The target was a PAS domain-containing protein from Nitrobacteraceae.

Target sequence: MFNRQSKTDLQNASAQATAISRSQAIIEFNLDGTIIKANENFLKALGYTLDEIKGKHHSIFVEPAVHESVAYREFWGNLNRGEFQAGQFKRVAKGGREIWIEASYNPIMDKSGKPFKVIKFATDITARNSKASKPPEK

Starting minibinder sequence: MSRQERFREALRRISELLRAGELTPELVEAIQRYLRENFTETQARILAAFLKYLAEEQRLREAQQ

All structures and binding outcomes here were computed predictions, with no experiment behind them.

The first variant carried I46Y, in the binder's third helix, where isoleucine had rested against target E102 and A103. Its predicted effect, relative to the starting design, was to reduce binding greatly. No reliable bound arrangement emerged, perhaps because tyrosine's ring needed more room than this close approach to the target's sheet allowed.

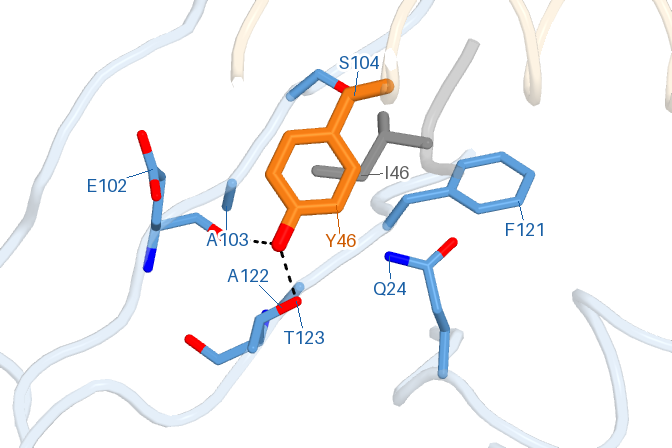
I46Y near target E102, A103 and F121, with the old side chain gray, the new one orange and target residues blue. Dashes in these pictures mark polar contacts in a single prediction; only those that persist from model to model count as bonds in the text.

R8K replaced a first-helix arginine that lay against target F84. The modeled complex suggested tighter binding, and this variant became the running best. The lysine contacted target A86 instead. Since the positive charge was preserved, the benefit probably came from the fit of a slimmer side chain.

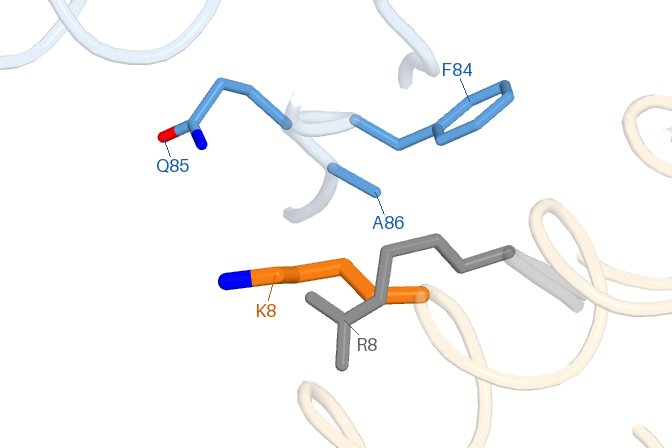
R8K beside target F84, Q85 and A86.

The next variant combined Q4I, L11I, R45Q and I46V. Binder Q4 had hydrogen-bonded to the backbone of target A86, L11 had met target F84 and S104, R45 had grazed target S23, Q24 and T123, and I46 had touched target E102, A103 and F121. Predicted binding deteriorated sharply, leaving no dependable placement. Isoleucine could not supply glutamine's hydrogen bond, and reshaping two hydrophobic contacts may have added to the cost.

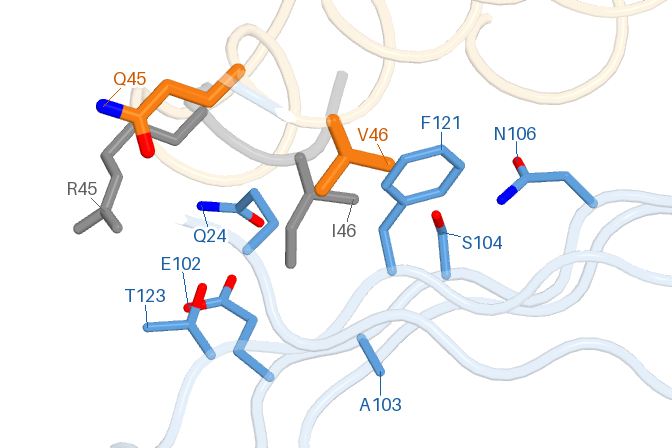
I46V and R45Q near target Q24, E102, F121 and T123.

A49G removed a third-helix methyl group that sat against target Q24 and F121. The computed result was a large reduction in binding. Glycine only skimmed those residues, suggesting that even alanine's small side chain filled useful space. Glycine's flexibility may also have destabilized the helix.

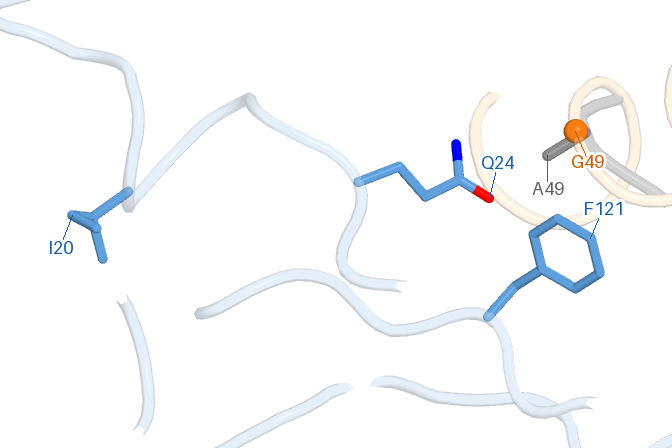
A49G facing target I20, Q24 and F121.

Q43Y replaced a third-helix glutamine that hydrogen-bonded to target E102. Modeling indicated much looser binding than for the running best. With no convincing complex to inspect, one plausible explanation was that the rigid ring crowded this site and could not reproduce the amide's geometry.

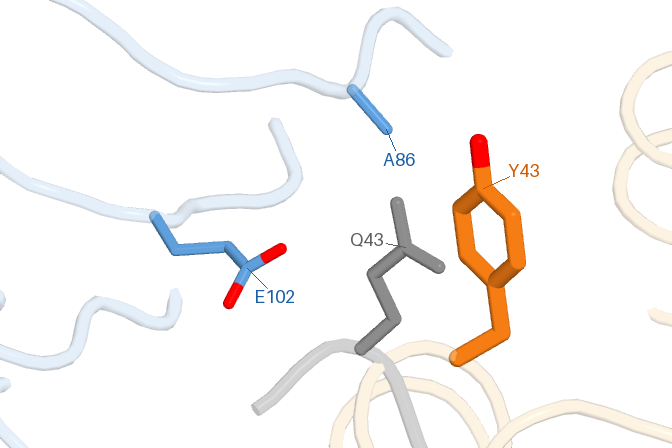
Q43Y near target A86 and E102.

A49L, F50Q, K52Y and R59L arrived together in the third helix. Binder A49 had touched target Q24 and F121, while F50 had nestled among target F84, N106 and F121. Binder K52 had brushed target Q16, and R59 had lacked a regular partner. Expected binding fell steeply, and the binder had no well-defined position. Crowding at 49 and lost aromatic packing at 50 were plausible causes, though neither was isolated.

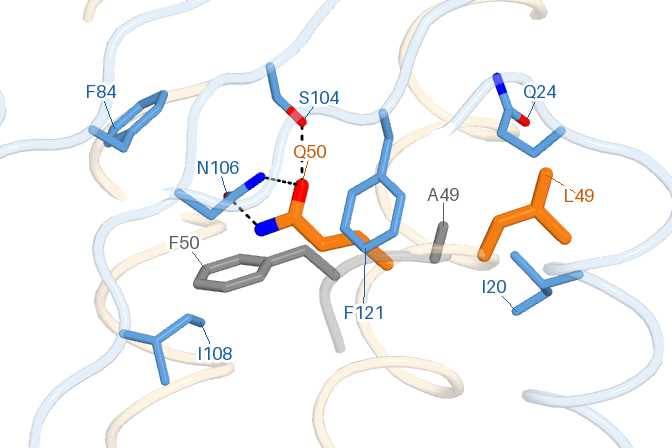
F50Q and A49L among target Q24, F84, N106 and F121.

R45K shortened a third-helix side chain in glancing contact with target S23, Q24 and T123. It did essentially nothing to predicted binding, so the running best stood. Lysine just reached target Q24, consistent with a peripheral position where either positive residue served.

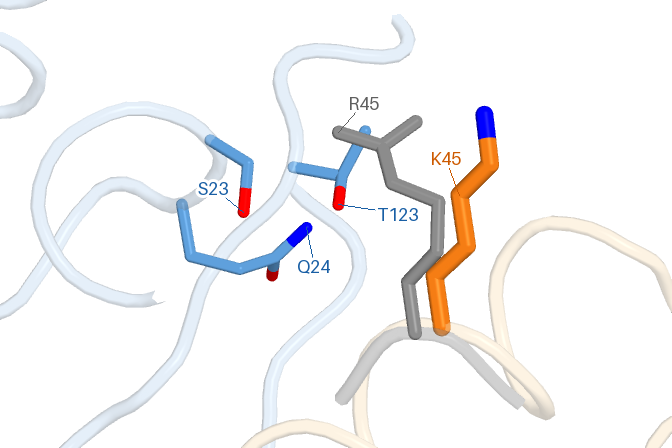
R45K near target S23, Q24 and T123.

E62W changed a glutamate late in the third helix that had no lasting contact with the target. The model suggested about the same binding, and the substitution was not kept. Tryptophan found no partner either, although binder P25 gained a contact with target D9. The large ring apparently had nothing within reach to cover.

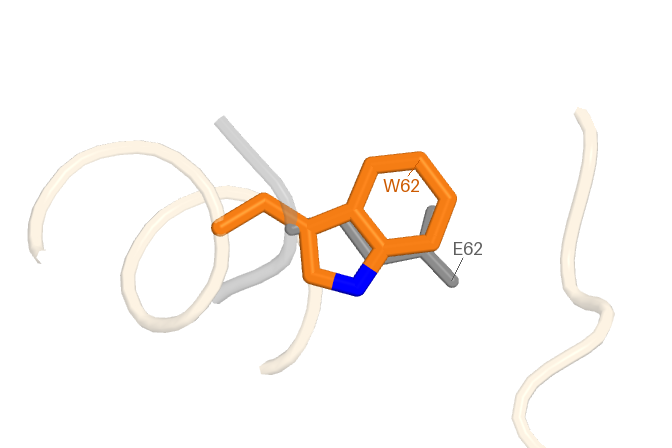
E62W, with no target residue close enough to be drawn.

E57R reversed the charge of another third-helix glutamate without a steady target partner. Predicted binding improved, and E57R joined R8K in the running best. Arginine lay against target I108 and hydrogen-bonded to the backbone of target M109. Its long stem and hydrogen-donating tip likely suited a site offering both a hydrophobic side chain and a backbone carbonyl.

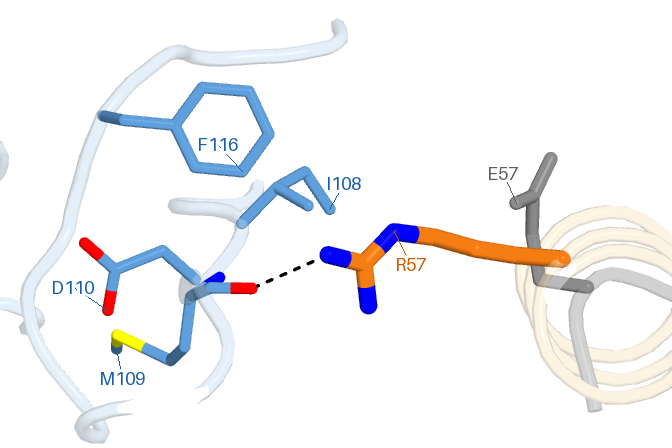
E57R beside target I108, M109 and F116.

Another variant brought together S15I, I46T, Y53W and R59Y. Binder S15 had touched target F84, I46 had covered target E102, A103, S104 and F121, and R59 had grazed target L10 and A13. Binder Y53 had rested on target I108, I119 and F121 while hydrogen-bonding to target K117. The predicted effect was a severe loss of binding, with no trustworthy pose. Burying a hydroxyl at 46 or enlarging the ring at 53 could have been responsible.

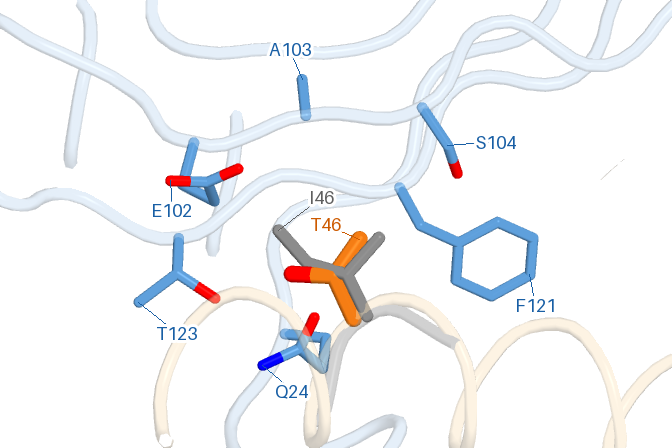
I46T near target E102, A103, S104 and F121.

Y53Q changed only that tyrosine, with its ring against target I108, I119 and F121 and its hydrogen bond to target K117. Modeling pointed to far looser binding and could not settle on a complex. Glutamine could still form hydrogen bonds in principle, but probably could not replace the ring's reach or its coverage of the hydrophobic patch.

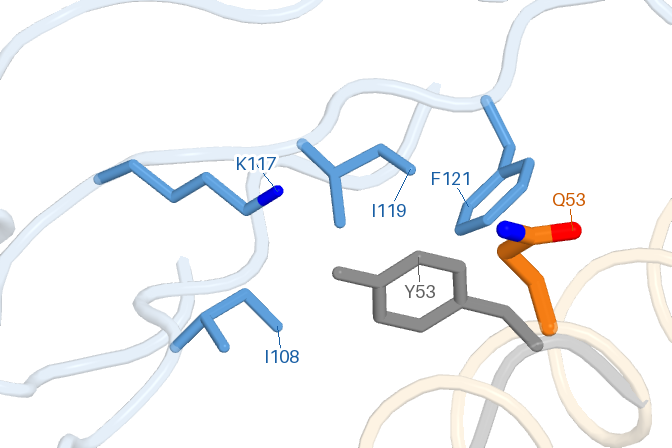
Y53Q, laid onto the earlier design's pose, with target I108, K117, I119 and F121.

R61W replaced an arginine near the end of the third helix that lightly touched target K111. Computed binding deteriorated relative to the running best. Tryptophan made the same marginal contact, so the contacts did not explain the loss.

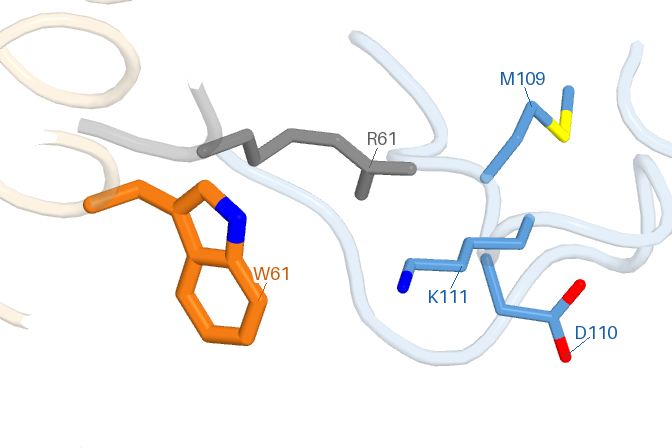
R61W near target M109, D110 and K111.

R59M removed the charge from a third-helix residue that skimmed L10 and A13 on a target helix. Its predicted effect was to reduce binding. Methionine held no steady contact, although binder K52 now met target S21. Arginine's reach or charge may have mattered more than its faint contacts implied.

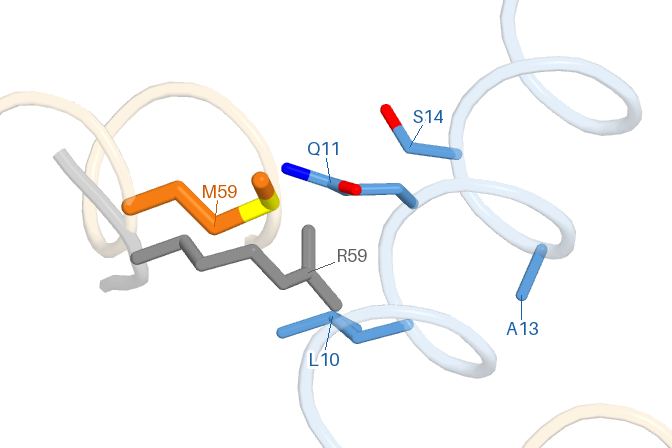
R59M near target L10, A13 and S14.

The following variant carried R12K, T42A, F50H and K52R. Binder R12 had lain against target F84, and T42 had touched target E102 and T123 while hydrogen-bonding to target R128. Binder F50 had sat among target F84, N106 and F121, and K52 against target Q16 and I20. Modeled binding became far looser, with no credible bound arrangement. A smaller, more polar histidine may have been a poor match for the two target phenylalanines, though the other substitutions could have contributed.

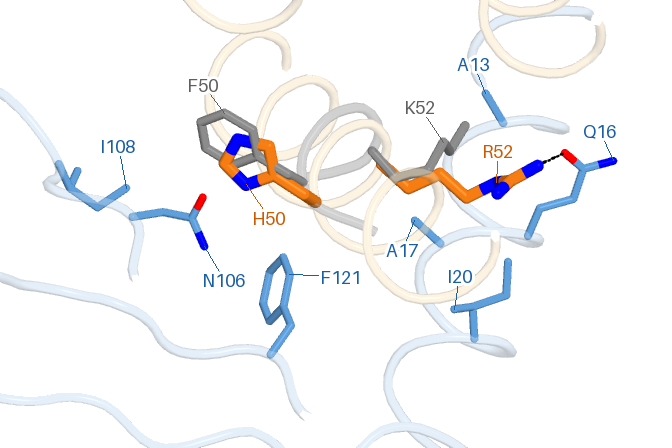
F50H and K52R near target Q16, I20, N106 and F121.

Q4H, F7Y, L11Q and R57Q were tested together. Binder Q4 had bonded to the backbone of target A86, F7 had leaned on that same alanine, L11 had met target F84 and S104, and R57 had engaged target I108 and M109. Predicted binding deteriorated. Binder Q11 still touched target F84 and added hydrogen bonds to target N106 and the backbone of target Q85 and Y105. However, while binder Y7 stayed on target A86, H4 only grazed it and K8 left it. Binder Q57 disengaged, and Y53 lost target I108. The new hydrogen bonds apparently could not offset these scattered losses.

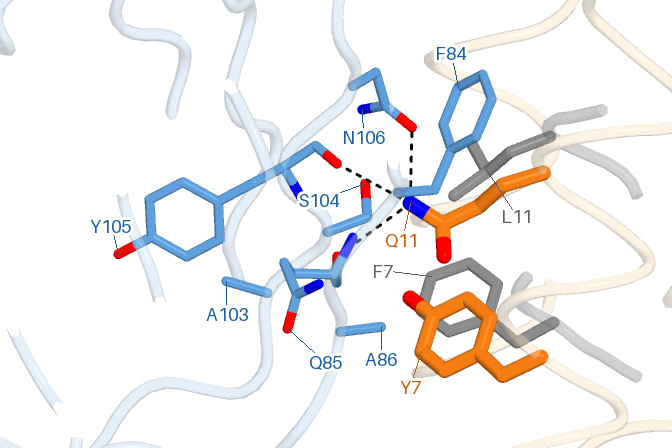
L11Q and F7Y beside target F84, Q85, A86, Y105 and N106.

S15N, I31T, T42I and R61W came next. Binder S15 had touched target F84, second-helix I31 had lacked a target partner, and R61 had brushed target K111. Binder T42 had met target E102 and T123 and hydrogen-bonded to target R128. The computed effect was to improve binding, and all four entered the running best. Binder I42 gave up the hydrogen bond but nestled against target E102, T123, I125 and R128, while W61 settled onto target K111. Binder N15 stayed on target F84, and T31 remained uninvolved. Broader packing at 42 was a plausible contributor, though it was not isolated. Since R61W had been unfavorable alone, it either behaved differently here or was carried by its companions.

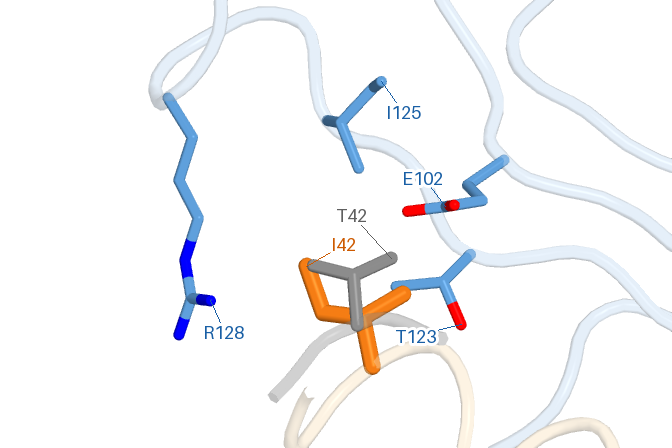
T42I among target E102, T123, I125 and R128.

K8M, L11K, I42E and Q65Y formed another variant. Binder K8 had rested on target Q85 and A86, L11 on target F84 and S104, and I42 on target E102, T123, I125 and R128. The binder's terminal Q65 had just reached target K111. The model suggested much looser binding and gave no reliable placement. Possible causes were burying a charge at 11 and setting a glutamate beside the like-charged target E102.

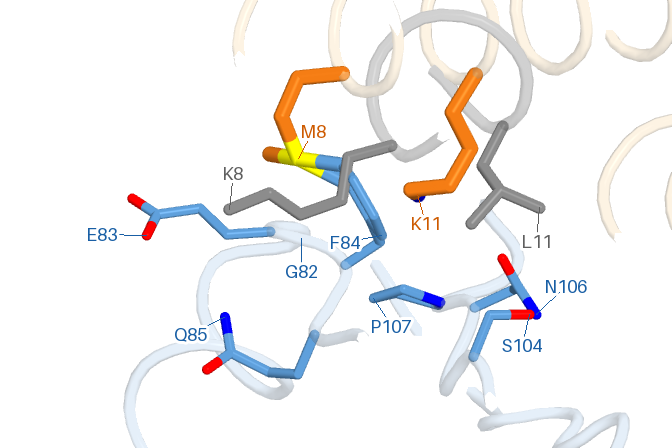
L11K and K8M near target F84, Q85, S104 and N106.

Q4N, N15A, R36Q and R57K were then combined. Binder Q4 had grazed target A86, N15 had touched target F84, and second-helix R36 had made no regular contact. Binder R57 had lain against target I108 and F116 while bonding to the backbone of target M109. Predicted binding remained comparable, so none was kept. Binder N4 skimmed target A86 and G87, A15 retained target F84, and Q36 stayed clear. Binder K57 kept only target I108, and I46 lost target S104. Those lost contacts were apparently dispensable or offset in this combination.

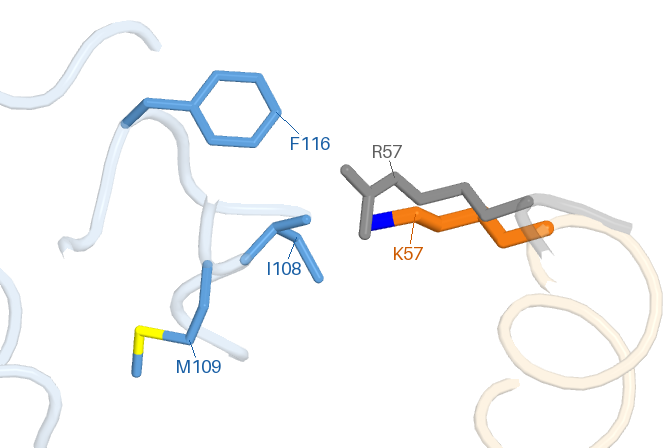
R57K beside target I108, M109 and F116.

Another variant joined F7M, R19M, E37R and R45K. Binder F7 had covered target A86, E102 and A103, and R45 had leaned on target I20. Neither first-helix R19 nor second-helix E37 had held a steady partner. The predicted effect was to improve binding, and all four were kept. Binder M19 reached target K111, M7 retained only target A86, K45 brushed target Q24, and R37 stayed clear. Elsewhere, binder E56 gained target A13 and W61 gained target D110, while K8 left target A86, I42 left target I125, and Q43 lost its hydrogen bond to target E102. Added packing around the target's D110 and K111 loop may have outweighed the losses, but no single substitution could be credited.

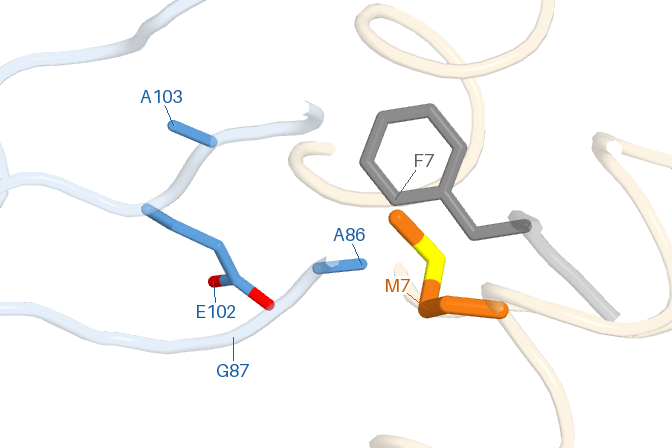
F7M near target A86, G87, E102 and A103.

That variant was the overall best, carrying F7M, R8K, S15N, R19M, I31T, E37R, T42I, R45K, E57R and R61W. Its interface was modeled with confidence, and its predicted binding far exceeded that of the starting design.

Final minibinder sequence: MSRQERMKEALRRINELLMAGELTPELVEATQRYLRRNFTEIQAKILAAFLKYLAERQRLWEAQQ

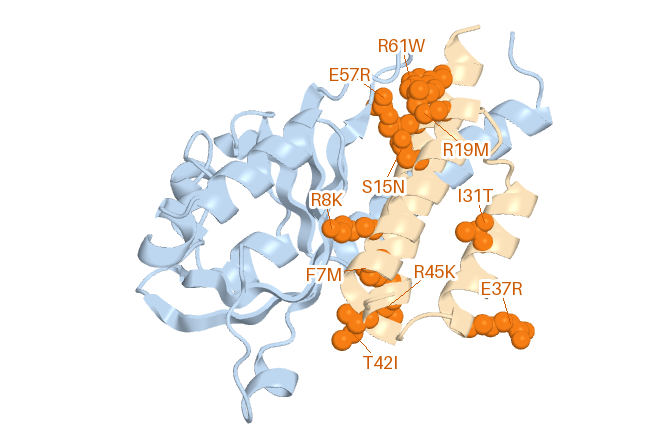
The whole final complex, with the target pale blue, the binder pale orange and side chains that differ from the start as orange spheres.

Overall, the predictions favored a third helix fitted closely to the target's sheet: isoleucine at 46 against target E102 to S104, alanine at 49 against target F121, phenylalanine at 50 between target F84 and F121, and tyrosine at 53 over target I108 and I119. The first helix complemented this by surrounding target F84 with K8, L11, R12 and N15. At the edges, lysine at 8 and arginine at 57 each improved predicted binding alone, whereas hydrophobic residues at 19 and 42 were favored only within combinations.

The predictions argued against tyrosine at 43 or 46, glycine at 49, glutamine at 53 and methionine at 59. With less certainty, because the substitutions came in groups, they also disfavored polar replacements at 11, 46 or 50 and a negative charge at 42. They favored preserving the snug hydrophobic center and extending contacts outward from it, particularly toward target I108 through K111.